Student: What is the target, and where does the binder meet it?

Tutor: It is a DUF2019 domain-containing protein from Azorhizobium, possibly just one domain of it. The site spans two stretches of helix and loop, with exposed hydrophobic side chains among charged ones.

Student: Here is the target sequence: MPKLGKLQKLSTDELVALFIDVSLEMKRADDWLENGAYNRAYDKLDKVMAELQVRSGDGRYALLPLLTHPNIQVRLNAAVATLTLSAVATEAMQGIASLGYCSQAFSAKRMLRAIEEGTWKPT

And this is the starting design, a helical minibinder of 90 residues: MKEIIVELKETAEEINEEITEAIDELIEDPEISDEDREDLEKIREIAELAFELLFLLFKYLANEPFDKKSDSDKEELIEAIEELKEALQQ

Predicted starting complex, target first:
């Protein structure tokens, strides 16, 4: 994977594509139980999201179409990134949690519980 | 060793999905009693907690030698065990 040295030079469309690519890295790392690779991809995802957020009009709005992406990790990551922007993100997260059988479902359930209990506040 | 754990996780995920689908089908039967529905819902919750614990254990075992596991990883596993134990007591 290329390094993330100059995210500021990427277009919003390029950042969305990178968001997808990094999310797929996370899914692959999760499938293969590669905790280190998962955490490194998560750090990349945070940087992409932070760059989108500081763009005019909050570039994270461009992630909303990813709430219906075929890959569950892409859907989960997009839902987390847009929780404060649209109620559809909460609905997507609830749908993932209801699956009940996979890592992403467990993560979604845990996040929704934390929001309800007030121990985590999405930005 | 890690490849075996990965294969076990894939198999466990398939089994959990089949259990979830089977339970949901039984719960949707209009002839099911309220008592049986409540029992199936408890079984589904227990199964979800057990598989969540199993996935945490797979992650714990697959990634680091035992002596290098973080306190946070261990606490997460202990919490999942306690949740399952509480569910089994009800």
């Amino acid at each position: 994977m290329p390094k993330l040295g100059k995210l500021q030079k990427l277009s919003t469309d390029e950042l969305v594509a990178l968001f997808i690519d990094v999310s797929l890295e996370m899914k692959r790392a999760d499938d293969w139980l590669e905790n280190g690779a998962y955490n490194r991809a998560y750090d990349k995802l945070d940087k992409v999201m932070a760059e989108l957020q500081v763009r005019s009009g909050d570039g994270r709005y461009a992630l909303l179409p990813l709430l219906t992406h075929p890959n569950i990790q892409v859907r989960l990551n997009a839902a987390v990134a847009t929780l404060t922007l649209s109620a559809v993100a909460t609905e997507a997260m609830q749908g993932i949690a209801s699956l009940g059988y996979c890592s992403q479902a467990f993560s979604a359930k845990r996040m929704l519980r934390a929001i309800e209990e007030g121990t985590w506040k999405p930005t | 060793m890690k490849e075996i754990i990965v294969e076990l996780k894939e198999t466990a995920e398939e089994i959990n999905e089949e259990i979830t689908e089977a339970i949901d089908e039984l719960i949707e039967d209009p002839e099911i009693s309220d008592e049986d529905r409540e029992d199936l819902e408890k079984i589904r919750e227990i199964a979800e907690l057990a598989f969540e614990l199993l996935f945490l254990l797979f992650k714990y075992l697959a990634n680091e030698p035992f002596d290098k596991k973080s306190d946070s990883d261990k606490e997460e596993l202990i919490e999942a065990i306690e949740e399952l134990k509480e569910a089994l007591q009800q």

What evidence do we have?

Tutor: The structures and outcomes are all computed, so they are predictions of binding rather than measurements. Each variant is built on the current lead and compared with it.

Student: The binder's Glu48, in helix 2, rests against the target's Gly100. What does Glu48Arg do?

Tutor: It is predicted to bind far worse, and the starting design stays. The model cannot place this variant reliably, so there are no new contacts to read. A long, positive side chain may be unwelcome so near the target's Lys109.

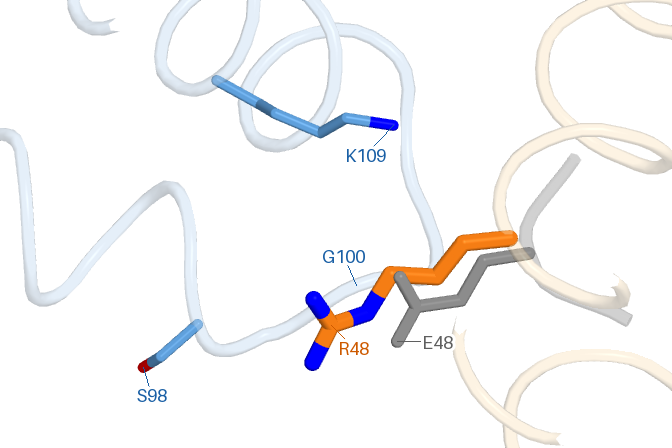
Glu48Arg near the target's Ser98, Gly100 and Lys109, with the old side chain in gray, the new one in orange and target residues in blue. These views use one predicted model apiece and draw its polar contacts as dashes; only those that persist from model to model count as bonds in the text.

Student: Phe51, also in helix 2, only grazes the target's Phe106. What about Phe51Thr?

Tutor: That ranks better and becomes the current lead. Thr51 sits against Phe106, and the binder's Glu17 gains a hydrogen bond to the target's Tyr101, though Asn16 loosens from that ring and Glu76 loses its salt bridge to the target's Arg110. The smaller residue may let the helix settle more comfortably.

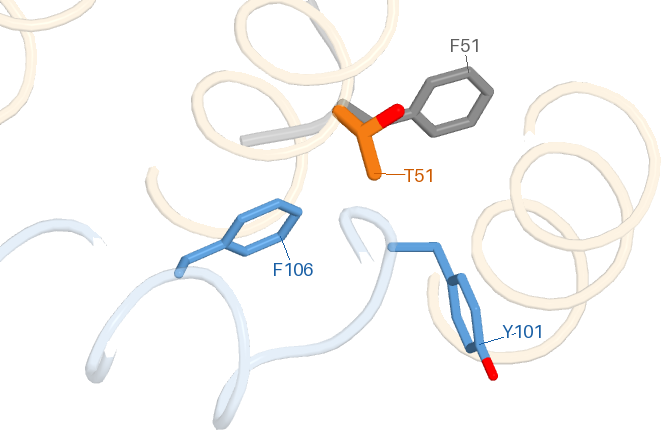
Phe51Thr with the target's Tyr101 and Phe106.

Student: So Asn16, in helix 1, now hardly reaches Tyr101. How does Asn16Met fare?

Tutor: It is a poorer predicted binder and is dropped. Methionine does meet Tyr101, as do several other binder residues, but Lys2 loses its hold on the target's Leu33, and Lys9 its hydrogen bond to the target's Asp30 backbone. Gains at one end of the helix seem to cost the other.

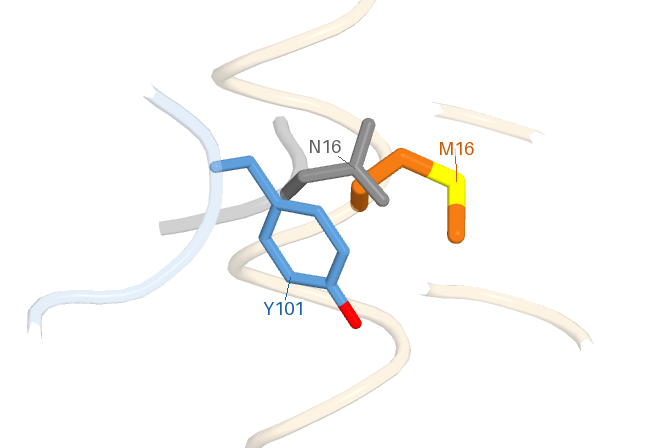
Asn16Met beside the target's Tyr101.

Student: Ala62, in helix 2, lies against the target's Leu33. What happens with Ala62Ile?

Tutor: The variant is far less likely to bind, by the model, and is set aside. No dependable arrangement emerges. Alanine probably fills a tight space where a branched side chain would crowd Leu33.

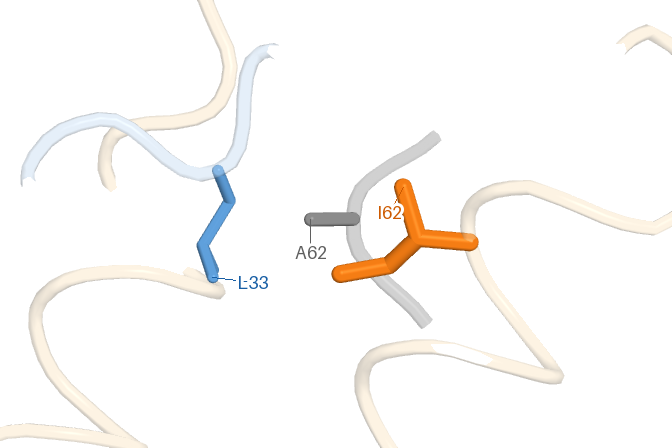
Ala62Ile next to the target's Leu33.

Student: In helix 1 of the current lead, Ile5 just brushes Leu33. And Ile5Lys?

Tutor: It ranks higher and is carried forward. Lysine hardly touches Leu33 either, so its own contacts don't explain this. Elsewhere, the binder's Phe58 meets Leu33, the Lys59 backbone hydrogen-bonds to the target's Asn35, and Lys2 moves from the target's Leu33 and Glu34 to Trp32.

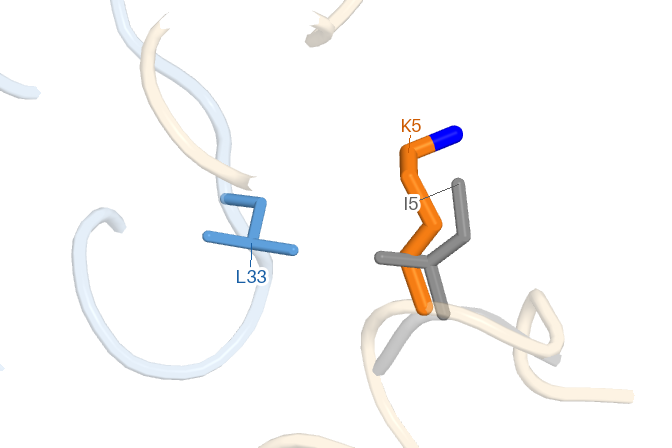
Ile5Lys near the target's Leu33.

Student: What about Val6Phe, Glu17Ser and Phe58Leu together? In helix 1, Val6 touches the target's Trp32 and Leu33, and Glu17 its Tyr101. Phe58, in helix 2, touches Leu33.

Tutor: The combination ranks far worse, with no trustworthy placement, and the current lead stands. Phenylalanine might crowd Trp32, or the shorter residues might give up useful contact, but no single substitution can be blamed.

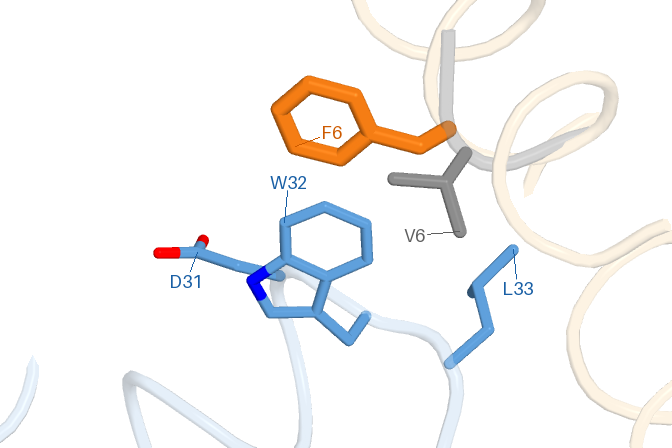
Val6Phe with the target's Asp31, Trp32 and Leu33.

Student: Take Lys2Arg, Glu17Lys and Thr20Ile, all in helix 1. Lys2 leans on the target's Trp32 and Glu17 on Tyr101, while Thr20 skims Leu99.

Tutor: This is a better predicted binder, and all three enter the current lead. Arg2 and Lys17 keep the same partners, and Ile20 lightly touches the target's Leu99 and Gly100. The binder's Arg44 gains a hydrogen bond to the target's Ser98 backbone, while Glu64 loses one to Gly36. Position 17 takes either charge, perhaps because the side chain's carbon stem is what meets the ring. The credit belongs to the set.

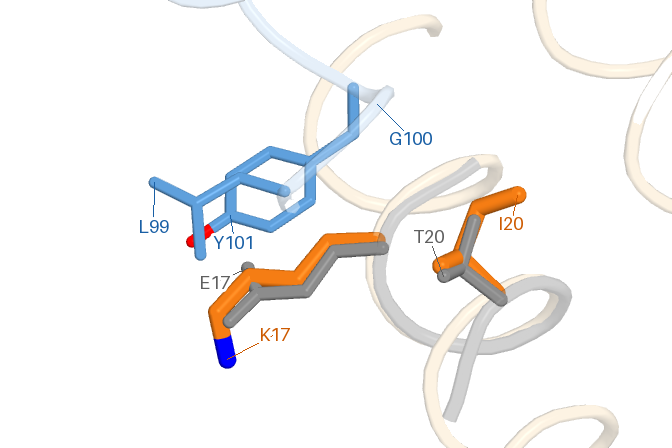
Glu17Lys and Thr20Ile with the target's Leu99, Gly100 and Tyr101.

Student: How about Lys5Ile, Asn16Gln and Glu52Arg? Lys5 is at the edge of Leu33. Asn16 now touches Tyr101 and hydrogen-bonds to the Gly100 backbone. Glu52, in helix 2, contacts the target's Phe106 and forms salt bridges with its Lys109 and Arg110.

Tutor: The model ranks it higher, making it the current lead. The restored Ile5 sits against Leu33, and Gln16 keeps asparagine's contacts. Arg52 gives up the salt bridges and lies on Phe106 and Arg110, despite the like charge. Arg2 trades its side-on contact with Trp32 for hydrogen bonds to the backbone of Trp32 and Leu33, and Ile20 closes on Gly100. Which substitution helps is unresolved, but those salt bridges appear dispensable.

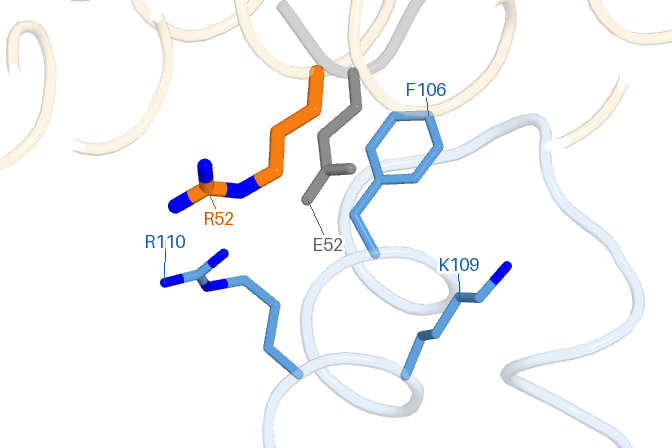
Glu52Arg with the target's Phe106, Lys109 and Arg110.

Student: Arg52 touches Phe106 and Arg110, with positive charges close together. What does Arg52Met do?

Tutor: It is predicted to bind worse, so arginine stays. Methionine touches the same residues without the like charge, so the contacts alone don't account for this. Arginine's flat guanidinium group can stack on aromatic rings and even on other arginines, which might outweigh the repulsion.

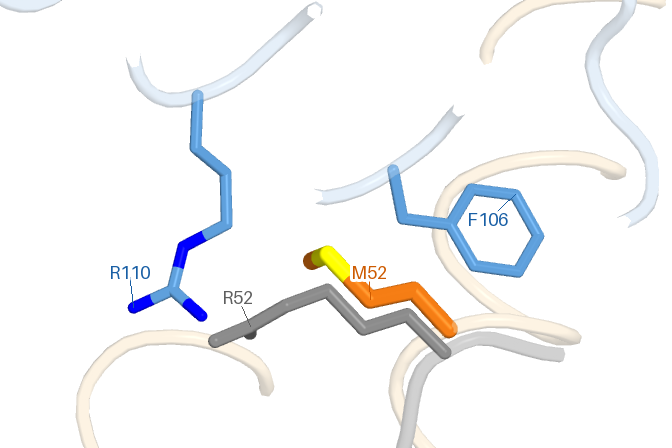
Arg52Met beside the target's Phe106 and Arg110.

Student: Phe55, in helix 2, lies against the target's Cys102 and Phe106. What comes of Phe55Glu?

Tutor: A lower ranking, and it is not kept. Glutamate hydrogen-bonds to the target's Ser103 backbone but leaves Cys102 and Phe106. The binder's Lys9 also loses its bonds to Asp30 and Ser103. A charged group seems a poor replacement for a ring covering hydrophobic surface.

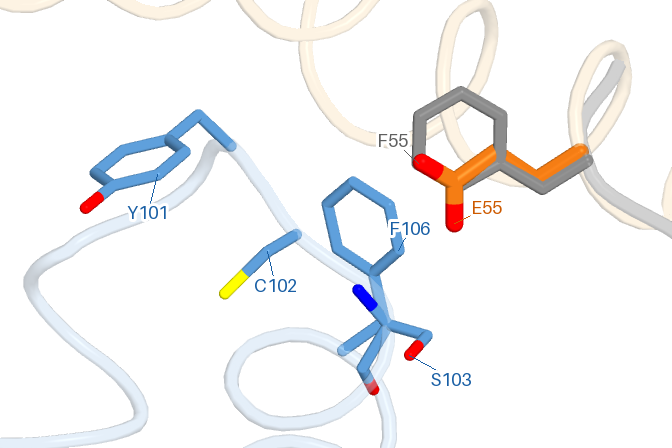
Phe55Glu among the target's Tyr101, Cys102, Ser103 and Phe106.

Student: Consider Lys17His, Arg44Asp and Thr51Ile. Lys17 touches Tyr101, Arg44 in helix 2 hydrogen-bonds to the Ser98 backbone, and Thr51 meets Phe106.

Tutor: Together they make a far poorer predicted binder, leaving the current lead in place. His17 and Ile51 keep their partners, but Asp44 makes no lasting contact. The binder's Glu13 and Phe55 both leave Cys102, and Lys9 leaves Ser103. Aspartate cannot donate arginine's hydrogen bond, and extra bulk at 51 may shift the helix, but these effects aren't separated.

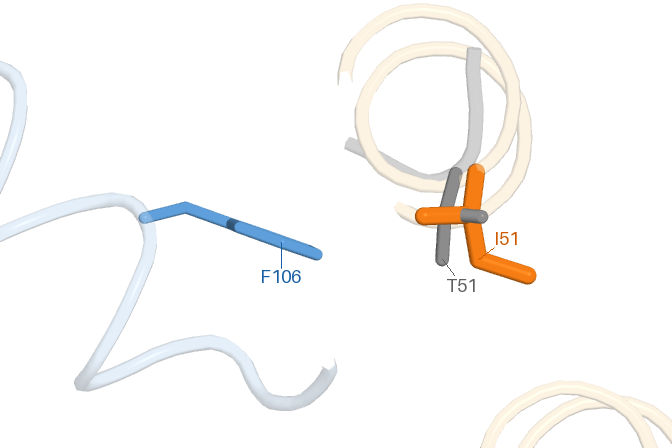
Thr51Ile against the target's Phe106.

Student: Back at Arg52, resting on Phe106 and Arg110, what about Arg52Gln?

Tutor: By the model it is less likely to bind, and arginine remains. Glutamine keeps both contacts and hydrogen-bonds to Arg110, which also gains a salt bridge from the binder's Glu79, while Ile20 slips off Gly100. The added polar contacts don't explain the drop. As with methionine, arginine's reach and flat end may be missed.

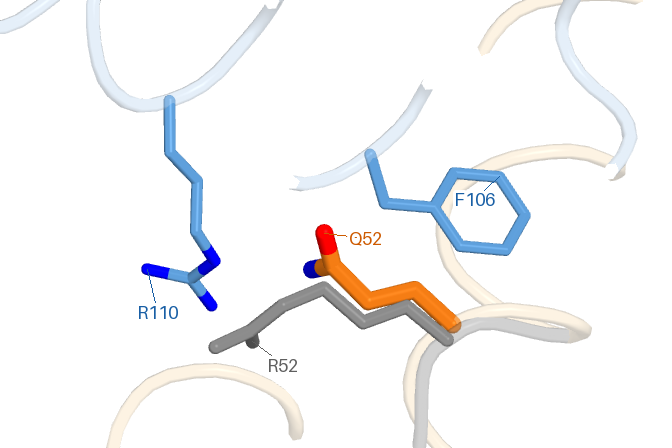
Arg52Gln with the target's Phe106 and Arg110.

Student: Lys59, in helix 2, lies along the target's Asn35. How does Lys59Ser do?

Tutor: It ranks worse and is discarded. Ser59 and the binder's Asn63 each gain a hydrogen bond to Asn35, but lysine's broader contact goes, as does a salt bridge between the binder's Glu45 and the target's Lys109. Exposed hydrogen bonds compete with water, so they may repay little of that loss.

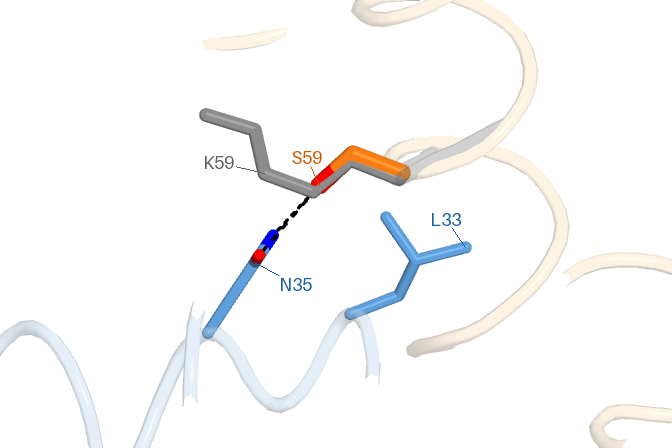
Lys59Ser near the target's Leu33 and Asn35.

Student: And Arg52Lys, Phe55Leu and Asp73Glu? Arg52 touches Phe106 and Arg110, Phe55 spans Cys102 and Phe106, and Asp73, in helix 3, only just reaches Asn35.

Tutor: That variant is predicted to bind worse, so none is adopted. Lys52 keeps only Phe106, Leu55 keeps only Cys102, and Glu73 stays peripheral. Lys9 loses hydrogen bonds to Asp30 and Ser103, and Glu13 leaves Tyr101. Thinner coverage around Phe106 is a plausible cause, though no substitution is isolated.

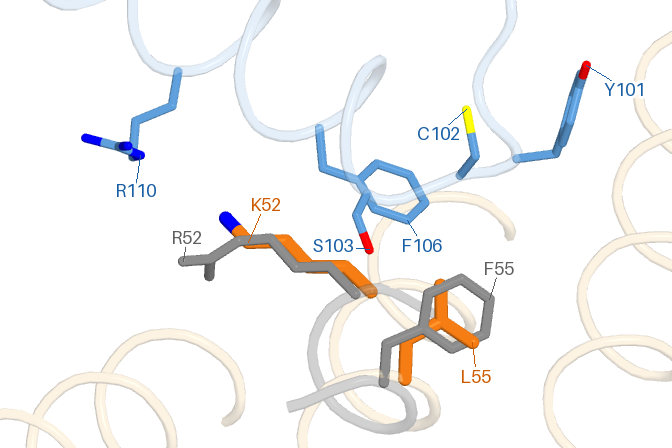
Phe55Leu and Arg52Lys with the target's Tyr101, Cys102, Ser103, Phe106 and Arg110.

Student: What if Phe55, against Cys102 and Phe106, changes alone, as Phe55Val?

Tutor: It ranks lower, and phenylalanine stays. Valine makes only faint contact with Ser103. In helix 1, Ile5 loses Leu33, Lys9 loses Ser103 and Glu13 loses Tyr101. Being hydrophobic seems insufficient here without the ring's size and reach.

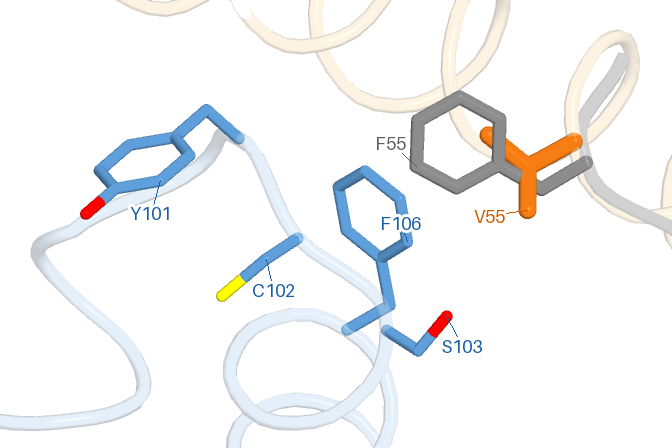
Phe55Val among the target's Tyr101, Cys102, Ser103 and Phe106.

Student: What about Glu13Asp, Arg44Ser and Phe55Ile? Glu13, in helix 1, touches Tyr101 and Cys102, Arg44 bonds to the Ser98 backbone, and Phe55 covers Cys102 and Phe106.

Tutor: The variant is predicted to bind far worse and is not kept. Asp13 stays on Cys102 and hydrogen-bonds to its backbone, but loses Tyr101. Ser44 holds nothing steadily, and Ile55 merely brushes Ser103 and Phe106. Lys9 gains a salt bridge to the target's Asp31 but loses hydrogen bonds to Asp30 and Ser103. All three side chains are smaller, so lost reach may be the shared problem.

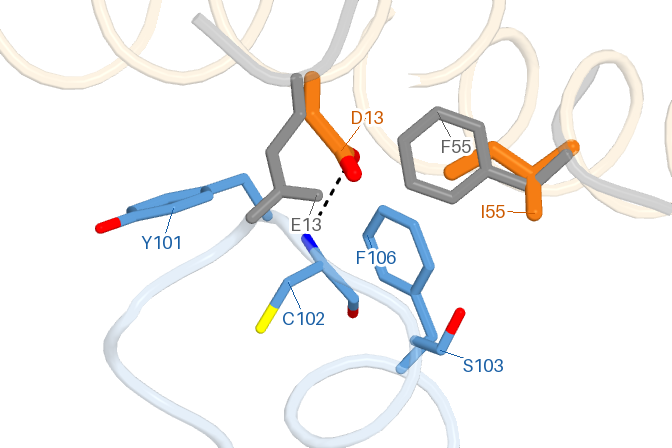
Glu13Asp and Phe55Ile with the target's Tyr101, Cys102, Ser103 and Phe106.

Student: Which design comes out best overall?

Tutor: The current lead, carrying Lys2Arg, Asn16Gln, Glu17Lys, Thr20Ile, Phe51Thr and Glu52Arg, with Ile5 restored. It is a far better predicted binder than the start, and its interface is modelled with confidence.

Its sequence is: MREIIVELKETAEEIQKEIIEAIDELIEDPEISDEDREDLEKIREIAELATRLLFLLFKYLANEPFDKKSDSDKEELIEAIEELKEALQQ

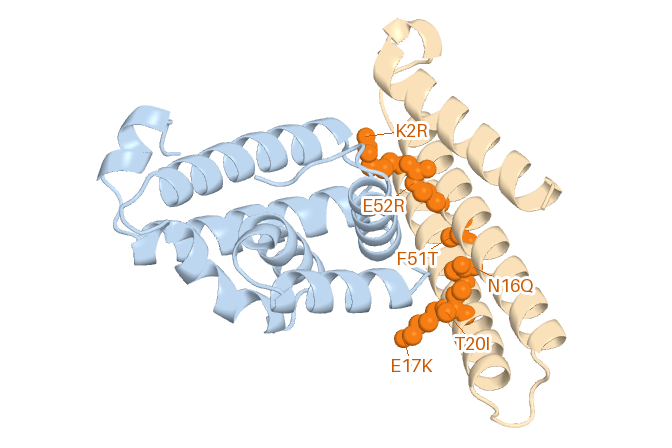
The whole final complex, with the target in pale blue, the binder in pale orange and side chains that differ from the start as orange spheres.

Student: So what does this target want from a binder?

Tutor: The predictions favor covering two patches. Around the target's Trp32 and Leu33, the best design uses compact hydrophobic residues at binder positions 5, 6 and 62, with Arg2 and Asn63 bonding to backbone. Lys9 links the target's Asp30 and Ser103, and Lys59 lies along Asn35.

From the target's Ser98 to Arg110, they favor an aromatic ring at binder position 55, a small residue at 51, arginine at 52 and glutamate at 48. Long polar side chains at 13, 16 and 17 meet Tyr101, Ile20 meets Gly100, and Arg44 reaches the Ser98 backbone, though the evidence for these comes mostly from combined substitutions.

The predictions argue against bulk at 62, arginine at 48, methionine at 16, and smaller residues at 52, 55 or 59. Above all, avoid trading a well-fitting side chain for an extra hydrogen bond, since that repeatedly ranks lower here.